# Shaping a minibinder against a DUF1993 domain-containing protein

The starting design is a helical minibinder of 78 residues. It meets its target, a DUF1993 domain-containing protein, through helices 1, 2 and 4 and the loop after helix 1.

Target sequence: MTSLHDLTVPAFRRGFASLSAILTTGEAFARDTGVAESEMLDTRLIADMAPLTAQVQRASDTAKGAMVRIGGVPTVAMADDETTFAALQQRIAATLAFLDTVPRDAIDGKESTPVTLVTRSQTFEFTAQSYVLGFVLPNFYFHITTAYALLRMRGVPIGKMDYLGR

Starting binder sequence: SEEARRRLIRNMRNLVENVETNPPYDPEKALEVAELWREKYEGEEREAVDELLEIQKTSKSFDELIERIKELIAELAR

The predicted pose of the binder on its target:
Amino acid sequence: MTSLHDLTVPAFRRGFASLSAILTTGEAFARDTGVAESEMLDTRLIADMAPLTAQVQRASDTAKGAMVRIGGVPTVAMADDETTFAALQQRIAATLAFLDTVPRDAIDGKESTPVTLVTRSQTFEFTAQSYVLGFVLPNFYFHITTAYALLRMRGVPIGKMDYLGR
Amino acid sequence: SEEARRRLIRNMRNLVENVETNPPYDPEKALEVAELWREKYEGEEREAVDELLEIQKTSKSFDELIERIKELIAELAR
Repeated sequence: MTSLHDLTVPAFRRGFASLSAILTTGEAFARDTGVAESEMLDTRLIADMAPLTAQVQRASDTAKGAMVRIGGVPTVAMADDETTFAALQQRIAATLAFLDTVPRDAIDGKESTPVTLVTRSQTFEFTAQSYVLGFVLPNFYFHITTAYALLRMRGVPIGKMDYLGR
Repeated sequence: SEEARRRLIRNMRNLVENVETNPPYDPEKALEVAELWREKYEGEEREAVDELLEIQKTSKSFDELIERIKELIAELAR
């Protein structure tokens, strides 16, 4: 009944639309208050958590990685060297464009396909379905929520409905 | 140049942080990113990116990868 494509791509599109919107408000806030763009983008919640730029990059990578690992489609390489809000918006747009190229039948029907993730501490063995539900969606939302929180902490005038979508 | 070197060091430090804190590390993606960097640098900085590519291709563990990249960063920052 539930399609892996329907569980992922619409969620990514909605999340990226929200992320793009809050980044736009964050850029305007920095300009209007005289905060350096680099200061906004280098903001961290705490020293060992990644800054705002990396949160956007990691959300983008999570969405791309899901399509590549489940669908076997070629990825789009991105340099991870964004230093401006405009570059981050270009990254979001490029990620959405990539998602538009992924055929539904590359993703649907793969629910039981093995997906293996290797990390420093362990190897995770998933099916594509458990990978989506247990890693992809939680990780995607983790990073866009963290990006929201960093902007909010800086005083950007956004609320929870900006994150959830208008 | 001095600006190019600083930018490359920043990018490699971010890469190390990604390997350390952002599971899963994707070595194929990391190689593609470094190839994109190679196109942006010349001289000594490009040579450092070539060394980074070799480190990524030949490291046998995440710990070895991290340590070798940190050593490369230290050489560049000197």

On binder helix 1, R10 and E17 form salt bridges with the target's D42 and R44. Helix 2 lies along the target loop from A77 to D81, while helix 4 rests against the target's V118 to R120.

All structures and binding effects here are inferred by computation, not observed in experiments. Each round makes substitutions in the current lead, the best binder so far.

## Round 1: What do Y25E, D26N and L36F do?

Together they are predicted to be severely harmful, and the starting design remains the lead. Binder Y25 only grazes the target's V118, but D26 pairs with target R69 and L36 packs against target A77, M78 and A79. Losing a charge or crowding that loop could matter, though the variant has no reliable pose to show which.

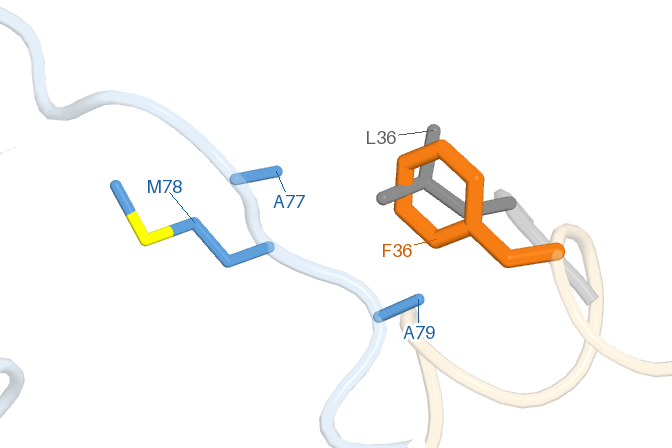
L36F beside target A77, M78 and A79, with the old side chain in gray, the new one in orange and target residues in blue. Each close-up shows one of several predicted models, with close polar atoms joined by dashes; some don't hold up in repeat predictions, and the text doesn't count them.

## Round 2: How does the binder fare with N11H, W37F and F62M?

It becomes a far poorer predicted binder, again with no dependable placement. In the lead, N11 rests on target D81, W37 hydrogen-bonds to the backbone of target A79, and F62 covers target V118 to R120. Phenylalanine lacks tryptophan's hydrogen-bond donor and methionine lacks a flat ring, so either loss may contribute.

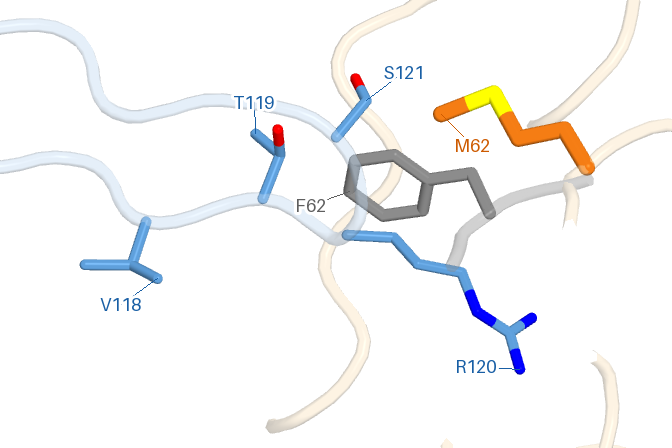
F62M with target V118, T119, R120 and S121.

## Round 3: What follows from Y25F and V33K?

The pair is predicted to stabilize the complex and is carried forward. Binder F25 grazes target V118 just as tyrosine did. K33 keeps valine's packing on target A79 and also reaches target D80, forming a salt bridge as binder K29 loses its own. Lysine's long chain and charged tip plausibly suit this acidic loop, although V33K is not tested alone.

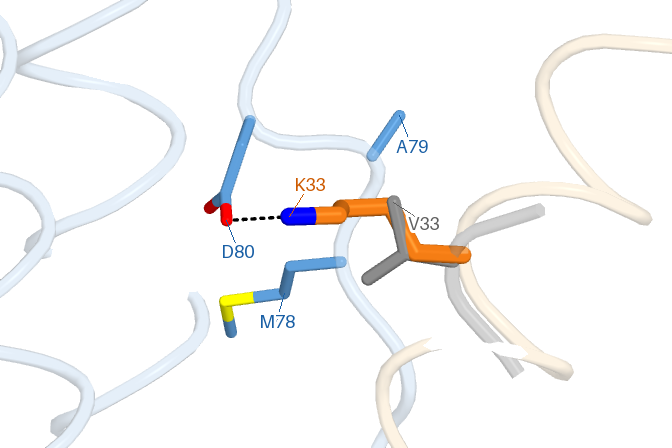
V33K with target M78, A79 and D80.

## Round 4: What is the effect of N11D, N18A and F25L?

The predicted effect is strongly deleterious. Binder D11 gives up the packing on target D81, perhaps because the two acids repel. A18 stays at the fringe of target R58, and L25 loses its faint touch on target V118. Binder E32 gains packing on target A77, but P24 leaves target L117 and F135, and K33 leaves target A79.

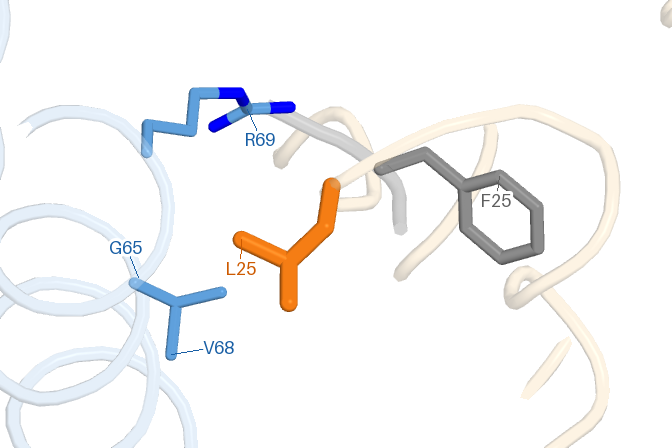
F25L with target G65, V68 and R69, the old binder overlaid on the new pose.

## Round 5: Do N14Y and E17L suit helix 1?

These substitutions are predicted to destabilize the complex greatly. Binder Y14 trades a hydrogen bond to target Q57 for one to target D42 and packs on target P51 and T53. L17 touches target A50 but cannot keep the salt bridge to target R44. The added packing may be poor compensation for that charge pair.

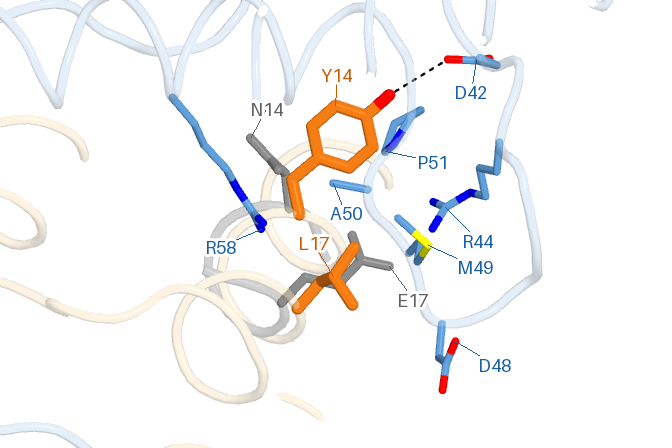
E17L and N14Y near target D42, R44, A50, P51 and R58.

## Round 6: What happens with V19Y and I66Y?

The result is a much poorer predicted binder. Y19 still only brushes target R120, and Y66 packs on it as isoleucine did. Elsewhere, binder R10 gains a hydrogen bond to target T53, while K29 loses its salt bridge to target D61. These modest shifts do not clearly explain so large a drop.

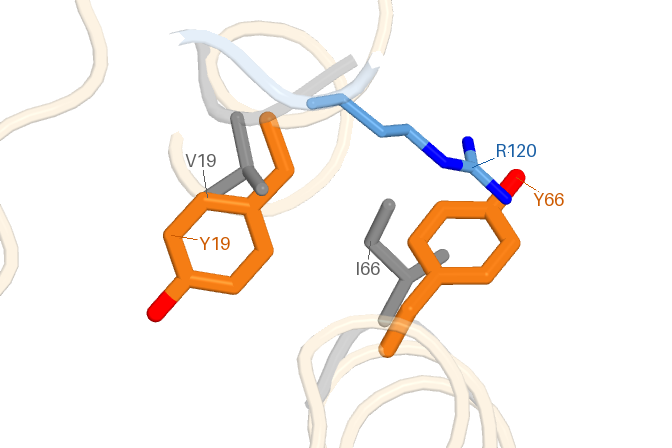
I66Y and V19Y with target R120.

## Round 7: How do T21D and P24D change things?

They give a better predicted binder, which becomes the current lead. Binder T21 was by now hardly touching target R58, whereas D21 forms a salt bridge with it. D24 gives up proline's contact with target L117 and keeps target F135, adding a salt bridge and a backbone hydrogen bond to target R69.

Both acids meet arginines, a likely source of the gain. Binder P23 also settles on target F135, K33 pairs with target D61, and R10 hydrogen-bonds to target T53.

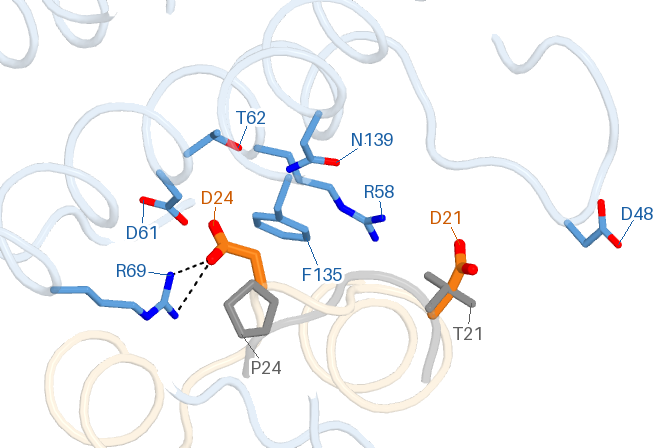
P24D and T21D near target R58, R69 and F135.

## Round 8: Are N18H and F62V tolerated?

The combination is predicted to be very harmful, and no convincing pose emerges. Binder N18 is marginal to target R58 in the lead, while F62 packs on target T119 and R120. Valine may be too short to cover that surface. Round 2 also replaced this ring, but neither round isolates it.

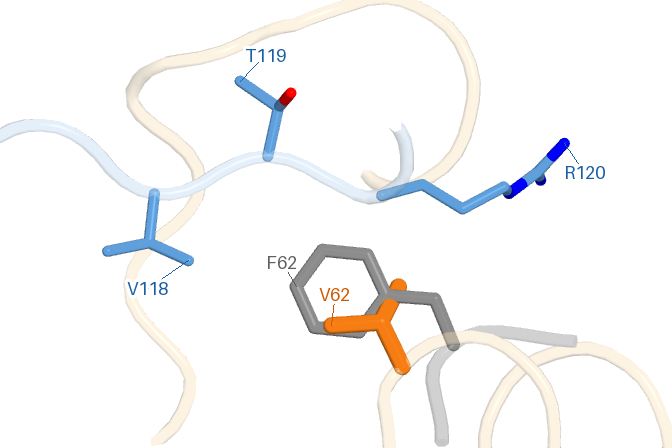
F62V with target V118, T119 and R120.

## Round 9: What comes of E17Y and D63W?

A far poorer predicted binder results, without a trustworthy pose. Binder E17 and D63 form salt bridges with target R44 and R120, respectively. Replacing both with bulky, uncharged rings probably removes two anchors at once.

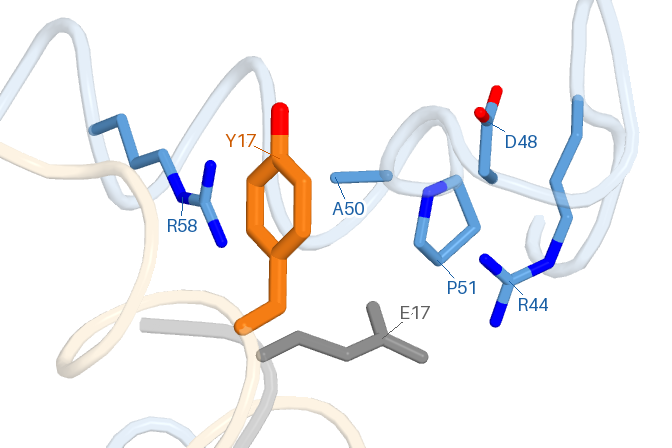
E17Y near target R44, A50, P51 and R58.

## Round 10: What do R10H and E45G do?

They are predicted to destabilize the complex substantially. Binder R10 pairs with target D42 and hydrogen-bonds to target T53 and the backbone of target E82, while the shorter, mostly neutral H10 only skims D42. Position 45 has no lasting target contact either way, though glycine could loosen helix 3. New contacts from binder R7 to target T83 and N18 to target R58 apparently do not compensate.

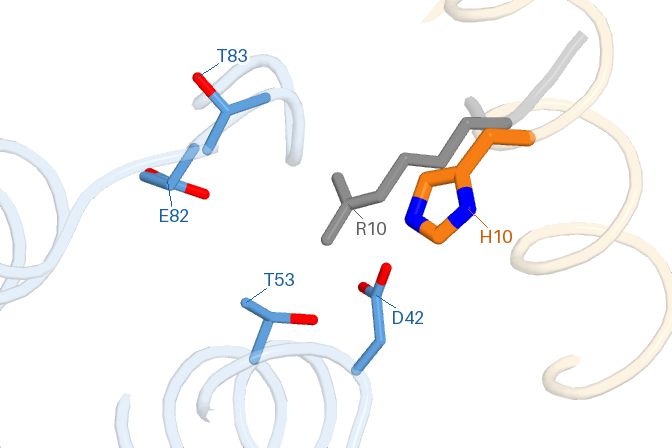
R10H with target D42, T53, E82 and T83.

## Round 11: How do E17D, N22H and I66L fare?

This set is predicted to be highly deleterious. Each position keeps its partner: D17 pairs with target R44, H22 packs on target R58, and L66 on target R120. Binder D24 loses its backbone hydrogen bond to target R69, while N18 gains a hydrogen bond to target R58. The contacts leave the size of the setback unexplained.

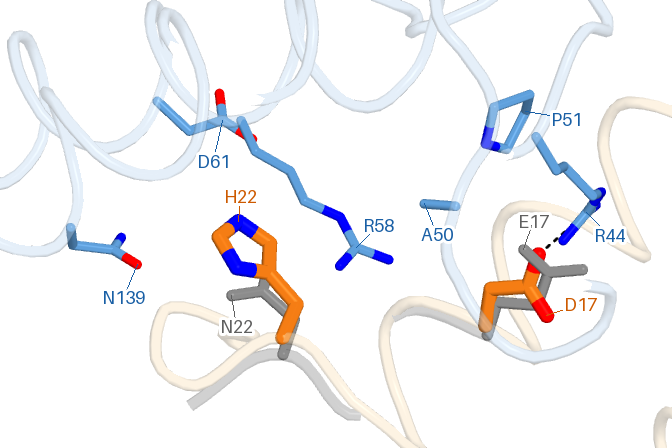
E17D and N22H near target R44, R58 and N139.

## Round 12: What changes with N11L, N14Q and K29E?

The trio is predicted to be beneficial, and all three enter the current lead. Binder L11 retains the packing on target D81. The longer Q14 moves its hydrogen bond from target Q57 to the backbone of target D80. K29 had been only lightly touching target D61 and T75, whereas E29 forms a salt bridge with target K64, despite lying near the like-charged D61.

Binder N18 also gains a hydrogen bond to target R58, and R10 loses the one to target T53. The new charge pair may help, but no single substitution can take the credit.

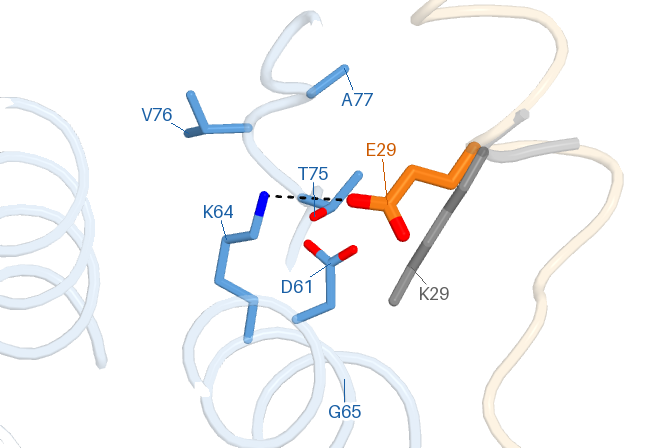
K29E near target D61, K64 and T75.

## Round 13: What is the effect of E17L, E20N and D24S?

They make a poorer predicted binder. N20 gains a hydrogen bond to target R120, but L17 forfeits the salt bridge to target R44. S24 hydrogen-bonds to target N139 in place of aspartate's contacts with target R69 and F135. Two neutral hydrogen bonds seem not to replace two charge pairs.

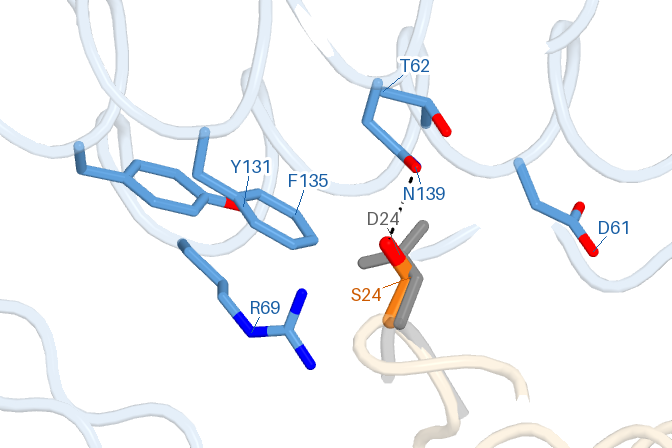
D24S near target R69, F135 and N139.

## Round 14: Do D24Q and D26W suit the loop?

The two are predicted to be harmful. Binder Q24 keeps the backbone hydrogen bond to target R69 and packs on target L117 and F135, but lacks the salt bridge. W26 finds no stable contact where D26 grazed R69. Neighboring contacts rearrange, with binder P23 leaving target F135 and N22 moving from target R58 to N139. Removing two acids near an arginine is a plausible cause.

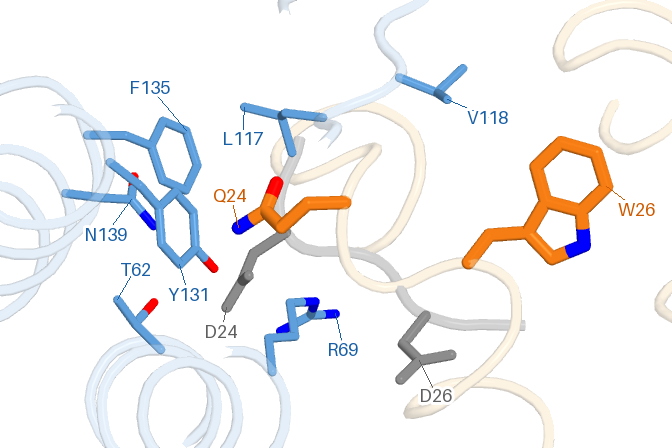
D24Q and D26W near target R69, L117 and F135.

## Round 15: What follows from E17D, E29R and L36W?

These substitutions are predicted to destabilize the complex severely. Binder R29 loses the salt bridge to target K64 and sits near target R69, where repulsion is likely. W36 packs only on target A77, whereas leucine also reached M78 and A79. D17 keeps target R44 and adds a backbone hydrogen bond to target R58, but as in round 11, binder D24 loses its backbone bond to target R69.

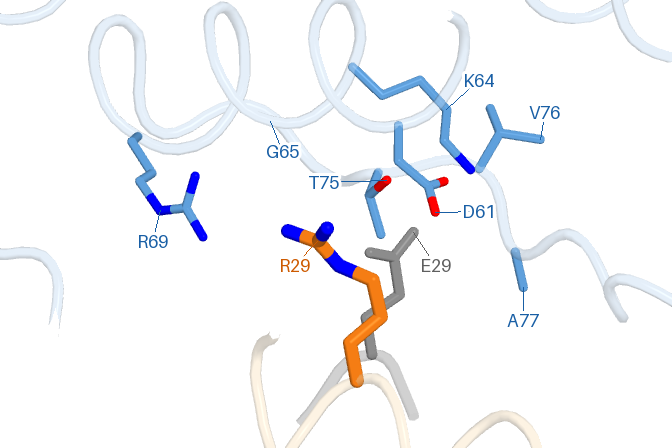
E29R near target D61, K64 and R69.

## What does this target want from a binder?

The best design comes from round 12 and carries N11L, N14Q, T21D, P24D, Y25F, K29E and V33K. It is a far better predicted binder than the start, with a confidently modelled interface.

Final binder sequence: SEEARRRLIRLMRQLVENVEDNPDFDPEEALEKAELWREKYEGEEREAVDELLEIQKTSKSFDELIERIKELIAELAR

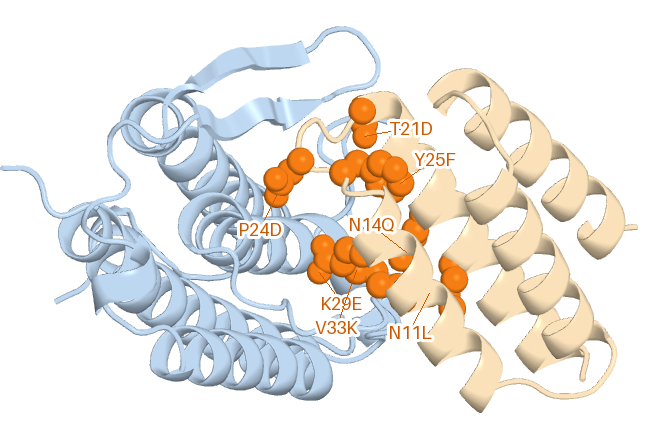
The final complex, with the target in pale blue, the binder in pale orange and side chains that differ from the start as orange spheres.

The predictions favor charges matched to each part of the target. Acidic binder residues E17, D21, D24, E29 and D63 meet target R44, R58, R69, K64 and R120, respectively. Long basic side chains serve the acidic patches, with binder R10 at target D42, K33 at target D61 and D80, and K40 at target D81.

Between these pairs, the favored binder packs L36 and W37 against the target's A77 to A79 loop, F62 and I66 against target R120, and P23 against target F135. Binder L11 rests on target D81, while polar Q14 and N18 hydrogen-bond to the target's D80 backbone and R58.

The predictions argue against uncharged replacements at binder positions 10, 17, 24 and 63, an acid at 11, arginine at 29, aromatic bulk at 36 and loss of the ring at 62. Even aspartate at 17 appears only in poorer predicted binders. Because every round combines substitutions, these preferences remain inferences about the individual positions.